The target is acyl-ACP--UDP-N-acetylglucosamine O-acyltransferase from Lachnospiraceae. Its sequence, which may cover just one domain, is: MKEYEVIQEITNACGGSNVPQTTITEMELEDIEAYVKSKHPKDFDRAVREEMEDGGVKYTLALGAVTYKYVFNEI

The site lies mostly on beta strands, with a few loop residues, and is rich in glutamate. The binder is a nanobody of 122 residues that starts as: QVQLQESGGGLVQAGGSLRLSCAASGNISRLKADGWYRQAPGKEREFVAGINNLGIIEYADSVKGRFTISRDNAKNTVYLQMNSLKPEDTAVYYCAVGESHHLTRPRLYKYWGQGTQVTVSS

Predicted structure:
Amino acid sequence: MKEYEVIQEITNACGGSNVPQTTITEMELEDIEAYVKSKHPKDFDRAVREEMEDGGVKYTLALGAVTYKYVFNEI
Amino acid sequence: QVQLQESGGGLVQAGGSLRLSCAASGNISRLKADGWYRQAPGKEREFVAGINNLGIIEYADSVKGRFTISRDNAKNTVYLQMNSLKPEDTAVYYCAVGESHHLTRPRLYKYWGQGTQVTVSS
Repeated sequence: MKEYEVIQEITNACGGSNVPQTTITEMELEDIEAYVKSKHPKDFDRAVREEMEDGGVKYTLALGAVTYKYVFNEI
Repeated sequence: QVQLQESGGGLVQAGGSLRLSCAASGNISRLKADGWYRQAPGKEREFVAGINNLGIIEYADSVKGRFTISRDNAKNTVYLQMNSLKPEDTAVYYCAVGESHHLTRPRLYKYWGQGTQVTVSS
């Protein structure tokens, strides 16, 4: 188990606004990939993972009009 | 390893201004937030201002409208412009930096400066 800051951004293009709905939470996770899969069990195969320059890990799921982004920063 | 160096403290008359600086050096690639805290004698350390790399800024209610936090990313330096200073602002001011974007929880600030004294005379 490691402590993470988890940033979730949800963008819905159908609303005419590209301002994401953003939440920042703290949680203990053993496996960040499993966390993302638990939120998107049907669509996880579409997730794109990237390592950020600041040490964070980002998952992006572009699911039609809605895009989900998850950034994990170990704290 | 991150080292922080505060500067800009001193003695000033009430109503005056000071600008604090805090330069970060070392392994700074994971840093996401910069903050200022202060501690007056006999009191607990309190949050003053914070800024993160998402552009979010927070101020303590007691300093809103008088203090401004800013950052020079090229110099890895955070600033606190303190205007309309009051004797109640007298404290040791600490800069702090963290690897979380959260601004107001002192536990999430991993590195702390040694502090600079600000004294506001009436």

Numbering runs sequentially along each chain, not by an antibody scheme. Every structure here is predicted, and every binding outcome is computed from those structures rather than measured.

At the start, the binder's CDR3 loop engages target Glu5 through Ser100 and His101, Glu26 through Arg105, Arg107 and Leu108, and Glu3 through Arg107. In CDR1, Arg30 and Lys32 hydrogen-bond to the target's backbone. Each design mutates the incumbent, meaning the best design so far, and is compared with it.

## Design 1: R30S + G98S + H101S

With R30S + G98S + H101S, the modelled complex seems more loosely bound. In the incumbent, Arg30 hydrogen-bonds to the backbone of target Glu74, while His101 hydrogen-bonds to target Glu5 and rests against Ile7. Binder Gly98 has no steady partner. The variant cannot be placed reliably. Serine may be too short to replace arginine or histidine, but no single mutation can be blamed. The starting design stays.

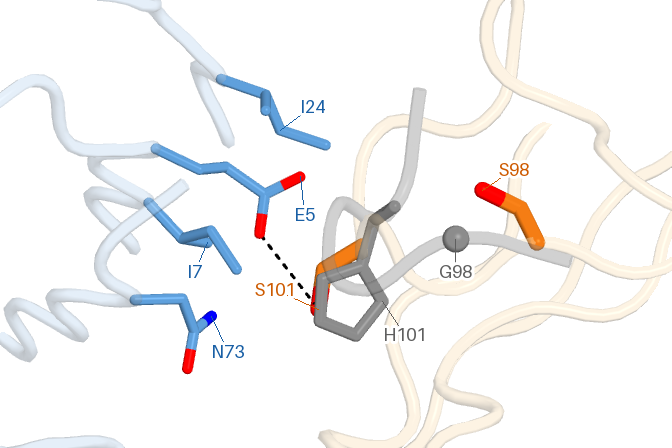
H101S and G98S near target Glu5, Ile7, Ile24 and Asn73, with old side chains gray, new ones orange and target residues blue. Here and below, any dashes link polar atoms that lie close in one sampled model; the text goes by what most predictions agree on, which may be fewer bonds.

## Design 2: K32N + L108G

The binder with K32N + L108G is a weaker predicted hit than the incumbent and is dropped. Binder Lys32 normally reaches target Asp54 and Asn73, and Leu108 lies against target Glu26. Both mutations shorten the binder's reach, which may explain the loss, although the new arrangement is too uncertain to inspect.

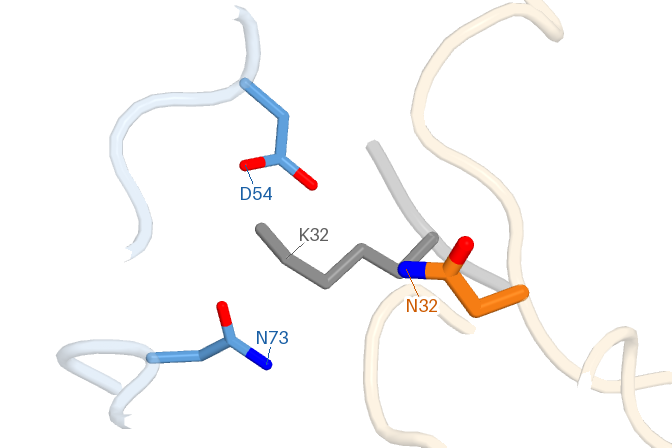
K32N beside target Asp54 and Asn73.

## Design 3: S100F

In predicted binding, the S100F variant is improved. Serine's hydrogen bond to target Glu5 gives way to a ring that contacts Glu5, Asn73, Glu74 and Ile75. Burying this broader surface probably outweighs one polar bond. In CDR2, Leu54 and Ile56 gain contact with target Ile7 and Thr22, respectively. Binder Arg30 loses its hydrogen bond, and Lys32 trades its backbone bond and packing at target Asp54 for a salt bridge. This becomes the incumbent.

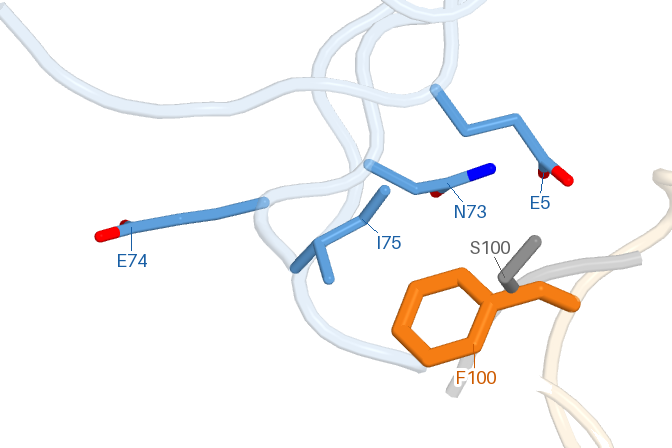
S100F among target Glu5, Asn73, Glu74 and Ile75.

## Design 4: F100V + L108G

If the binder undergoes F100V + L108G, its complex is expected to form less readily. Val100 keeps most of the ring's partners but misses target Glu74, and Gly108 gives up the contact that leucine now makes with target Ile75. The recent CDR2 contacts vanish, and binder Lys32 reverts to its starting interactions. Lost nonpolar bulk at either position could be responsible, and neither mutation is kept.

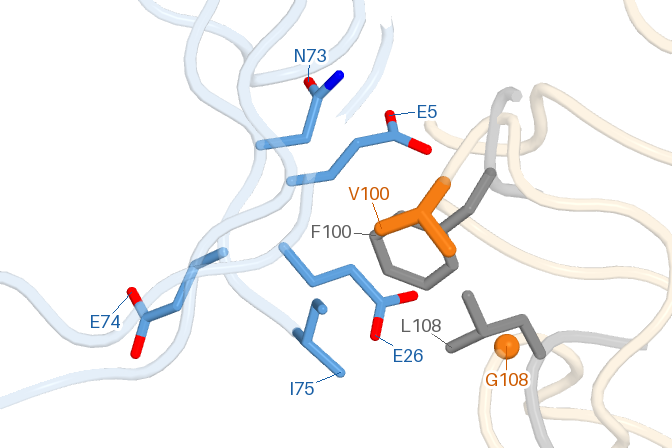
F100V and L108G with target Glu5, Glu26, Asn73, Glu74 and Ile75.

## Design 5: K32R

K32R amounts to a neutral change in predicted binding. Lysine and arginine both form a salt bridge with target Asp54, so either positive side chain appears to serve. The incumbent keeps its lysine.

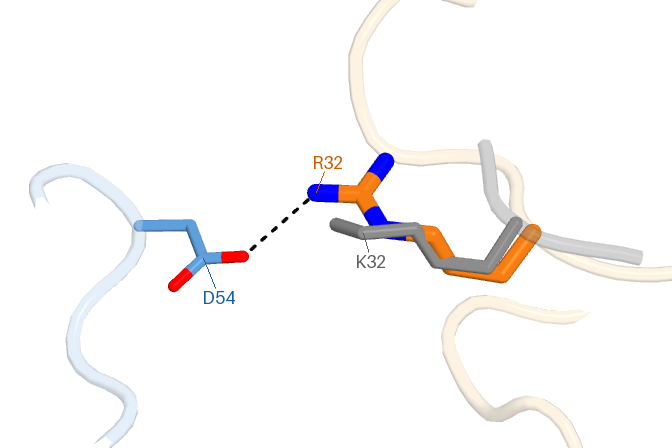
K32R beside target Asp54.

## Design 6: I28L + K32R + H102L

With I28L + K32R + H102L, the modelled complex seems far more tightly bound. Like histidine, Leu102 makes a backbone hydrogen bond to target Glu5 and touches Ile24, but it also nestles against Glu5, Thr25 and Glu26. Even glutamates offer leucine some nonpolar surface, along their carbon stems. Binder Arg32 keeps the salt bridge, and position 28 has no steady contact before or after. Since K32R alone is neutral, H102L is the likeliest contributor, though it is not isolated. All three are carried forward.

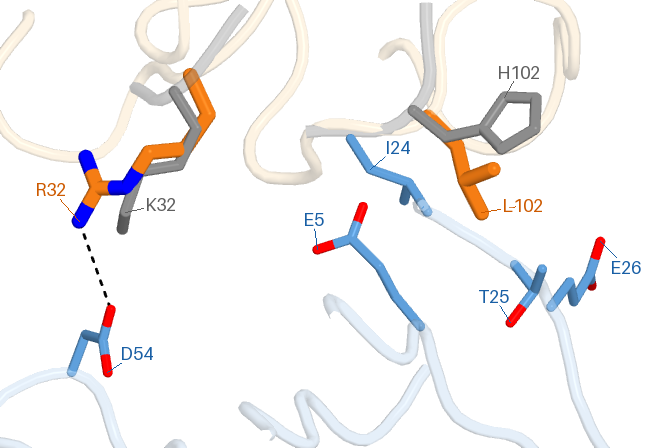
H102L and K32R with target Glu5, Ile24, Thr25, Glu26 and Asp54.

## Design 7: L54I + L108D

The binder with L54I + L108D is a far weaker predicted hit and is discarded. In the incumbent, Leu54 and Leu108 lean on target Ile7 and Ile75, respectively; the variant has no trustworthy placement. Aspartate would bring negative charge to a nonpolar contact on an acidic target, a plausible penalty, but isoleucine's different branching may also matter.

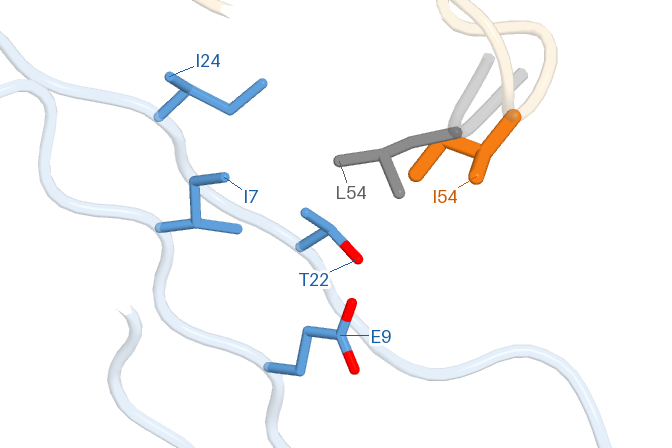
L54I laid onto the earlier design's pose, near target Ile7, Glu9, Thr22 and Ile24.

## Design 8: L54F

In predicted binding, the L54F variant is essentially unchanged. The ring keeps leucine's contact with target Ile7 and adds Thr22 and Ile24, while binder His101 also reaches Ile24. Extra contacts do not always bring a benefit, and the incumbent stays.

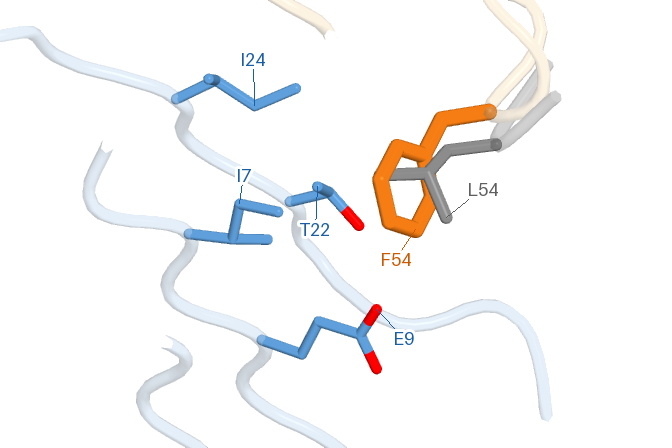
L54F near target Ile7, Glu9, Thr22 and Ile24.

## Design 9: F100L + L102V + R107K

If the binder undergoes F100L + L102V + R107K, its complex is expected to form much less readily. Leu100 loses target Asn73 and Glu74, and Val102 loses target Ile24 and Thr25. Lys107, though still positive, holds neither of arginine's salt bridges to target Glu3 and Glu26. Each seemingly conservative mutation thins the interface, so their shares cannot be separated. None is kept.

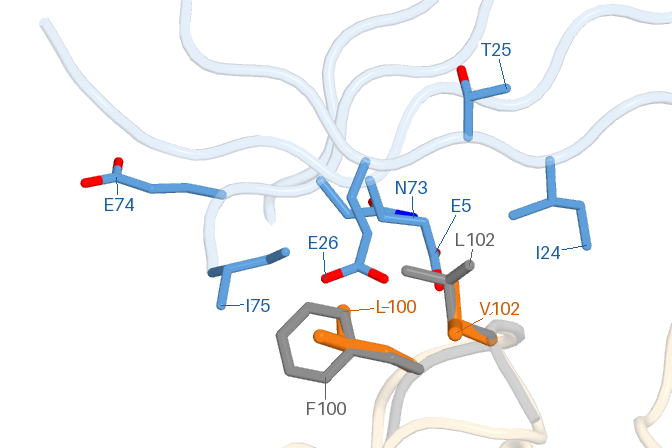
L102V and F100L with target Glu5, Ile24, Thr25, Glu26, Asn73, Glu74 and Ile75.

## Design 10: I56V + F100N

I56V + F100N adds up to a large predicted setback. Binder Ile56 covers target Thr22 and Ile24, whereas valine only grazes Ile24. Asn100 merely brushes target Glu5 and Ile75, abandoning the ring's broad contact. Binder His101 picks up target Ile24, apparently too little to offset the lost packing. The incumbent stands.

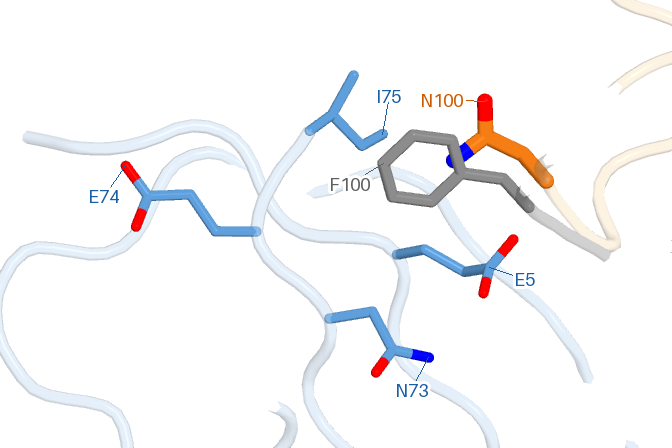
F100N among target Glu5, Asn73, Glu74 and Ile75.

## Design 11: D34T + L54F + H101R

With D34T + L54F + H101R, the modelled complex seems about as tightly bound. Arg101 retains the backbone hydrogen bond to target Glu5 but loses histidine's other bond there and its packing on Glu5 and Ile7. Phe54 again spreads onto target Thr22 and Ile24, while binder Ile56 leaves Thr22. Position 34 makes no steady contact. Gains and losses may cancel, or the backbone bond may be what matters most at 101. Nothing is carried forward.

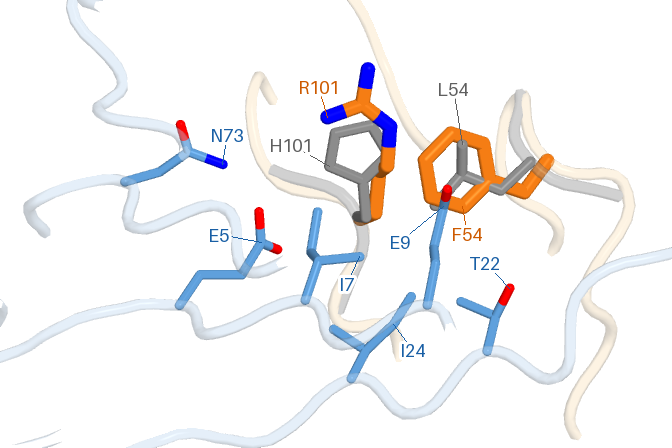
H101R and L54F with target Glu5, Ile7, Thr22 and Ile24.

## Design 12: L102F

The binder with L102F is a weaker predicted hit than the incumbent. Phenylalanine keeps the backbone bond to target Glu5 but packs only against Ile24, as histidine does, losing leucine's packing on Glu5, Thr25 and Glu26. Binder Arg32 gains some contact with target Asp54. Flat rings seem to fit position 102 less well than leucine, which stays.

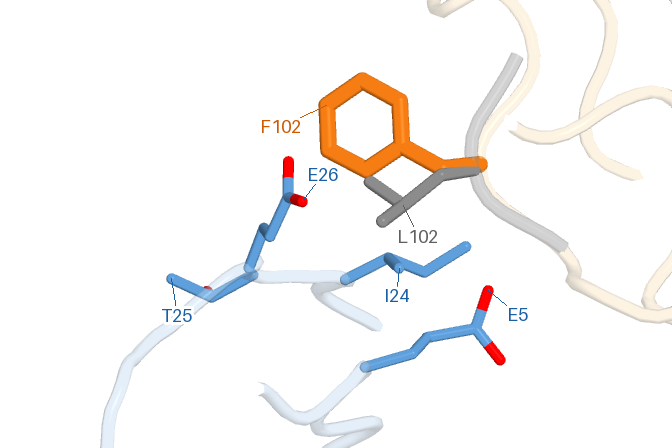
L102F beside target Glu5, Ile24, Thr25 and Glu26.

## Design 13: L102I + R105F

In predicted binding, the L102I + R105F variant is severely impaired. Phenylalanine cannot reproduce the salt bridge from Arg105 to target Glu26, and isoleucine branches closer to the backbone than the closely fitted Leu102. Either could hurt, but no dependable pose shows which. Both are dropped.

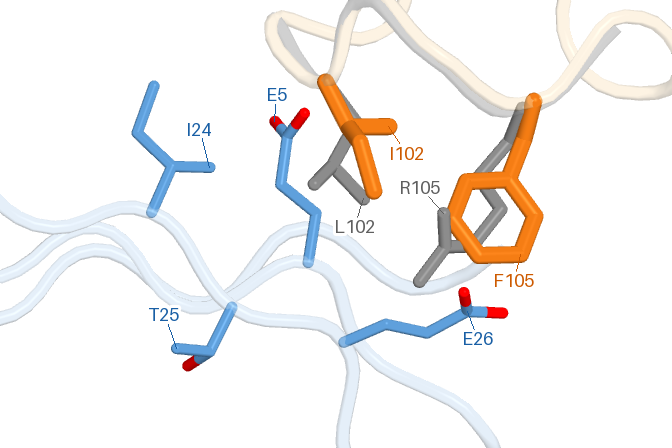
L102I and R105F laid onto the earlier design's pose, near target Glu5, Ile24, Thr25 and Glu26.

## Design 14: N52I + L54R

If the binder undergoes N52I + L54R, its complex is expected to form much less readily. Arg54 exchanges packing on target Ile7 for a salt bridge with Glu9. Ile52 loses asparagine's faint touch on target Ile24, and binder Ile56 comes away from Thr22 and Ile24. The new charge pair apparently cannot repay the lost CDR2 packing, and the incumbent remains.

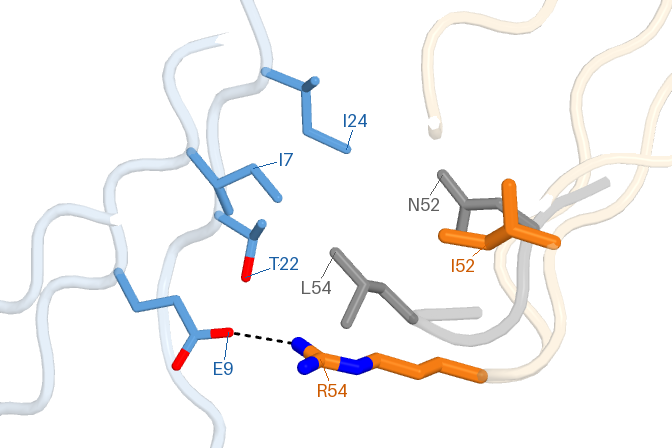
L54R and N52I near target Ile7, Glu9, Thr22 and Ile24.

## Design 15: N52F + H101L

For N52F + H101L, the prediction is a large setback. Binder Asn52 only skims target Ile24, and a ring there may crowd the interface. Leucine's side chain cannot hydrogen-bond to target Glu5 as His101 does. The variant's placement is unresolved, so both explanations are tentative. Neither mutation is kept.

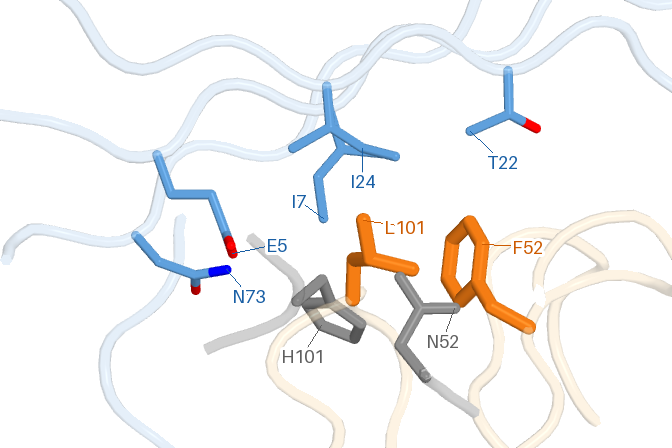
H101L and N52F with target Glu5, Ile7, Thr22, Ile24 and Asn73.

## Design 16: D34T + T104N

With D34T + T104N, the modelled complex seems more tightly bound. Neither position steadily touches the target before or after, and binder Leu102 even loses contact with target Glu26, so the contacts do not explain the gain. Removing a negative charge might help against an acidic target, but D34T is never tested alone. The pair joins the incumbent.

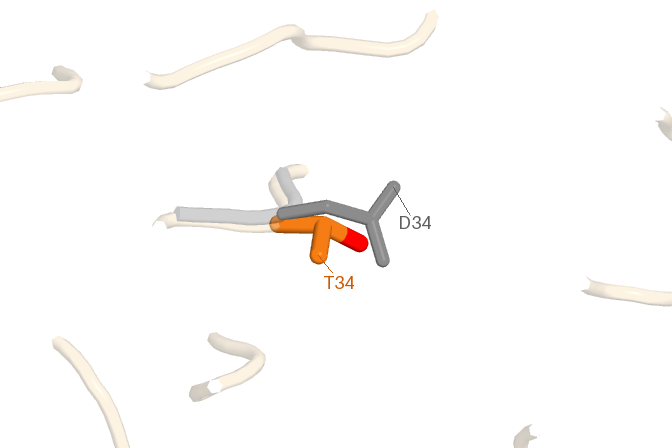
D34T, with no target residue close enough to draw.

## Design 17: F100G

The binder with F100G is a far weaker predicted hit. Glycine scarcely reaches target Glu5 and leaves Asn73, Glu74 and Ile75 behind. Binder Ile56 loses target Thr22, although Leu102 regains target Glu26. This single mutation supports the inference that the ring anchors the interface, and Phe100 stays.

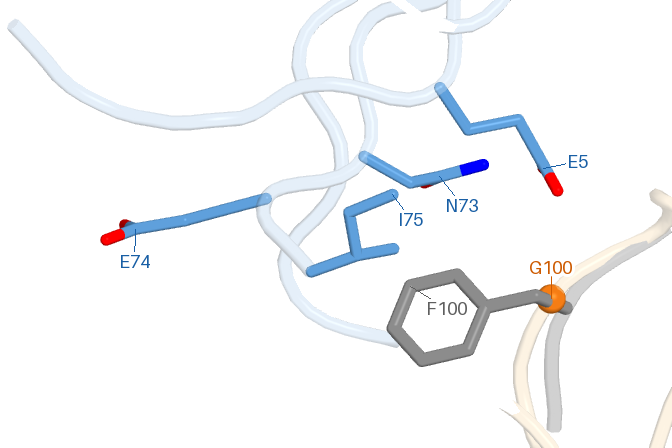
F100G among target Glu5, Asn73, Glu74 and Ile75.

## Design 18: L54Y

In predicted binding, the L54Y variant is about the same. Tyrosine extends from target Ile7 to Thr22 and Ile24, while binder His101 and Leu102 gain target Ile24 and Glu26, respectively. As with phenylalanine, a ring seems tolerated here without adding much, so Leu54 is retained.

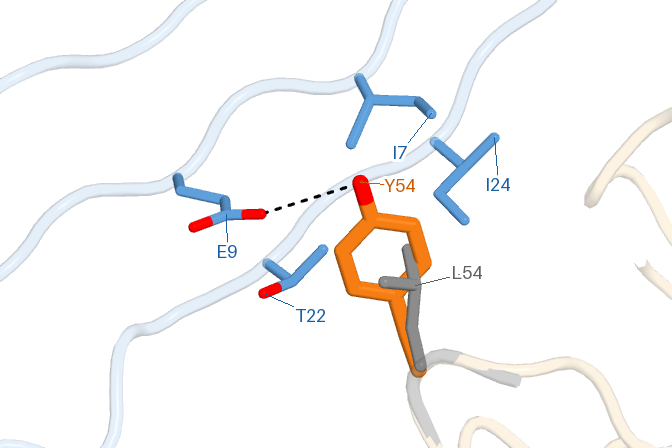
L54Y near target Ile7, Glu9, Thr22 and Ile24.

## What the target wants

The best overall is design 16, predicted to bind far better than the start. It carries I28L + K32R + D34T + S100F + H102L + T104N, giving: QVQLQESGGGLVQAGGSLRLSCAASGNLSRLRATGWYRQAPGKEREFVAGINNLGIIEYADSVKGRFTISRDNAKNTVYLQMNSLKPEDTAVYYCAVGEFHLLNRPRLYKYWGQGTQVTVSS

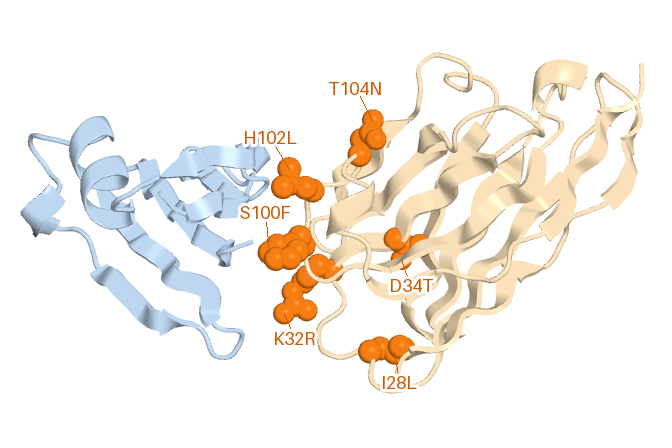
The whole final complex, with the target pale blue, the binder pale orange and side chains that differ from the start as orange spheres.

The predictions favor a well-fitted nonpolar center in CDR3, supported by positive charges. Binder position 100 does best with phenylalanine, spanning target Glu5, Asn73, Glu74 and Ile75. Position 102 does best with leucine, against target Glu5, Ile24 and Thr25. The backbones of binder 101 and 102 hydrogen-bond to Glu5, with histidine a sound choice at 101.

Around that center, the favored binder pairs Arg105 with target Glu26, Arg107 with target Glu3 and Glu26, and lysine or arginine at 32 with target Asp54. It covers target Ile7 with leucine or an aromatic residue at 54, target Thr22 and Ile24 with Ile56, and target Ile75 with Leu108. Binder Thr34 and Asn104 help as a pair, for unclear reasons.

The predictions argue most directly against removing the ring at 100 or adding one at 102. From combined mutations, and so less certainly, they also discourage replacing Arg105 or Arg107, putting charge at 54, trimming Ile56, placing glycine or aspartate at 108, and introducing a bulky nonpolar residue at 52.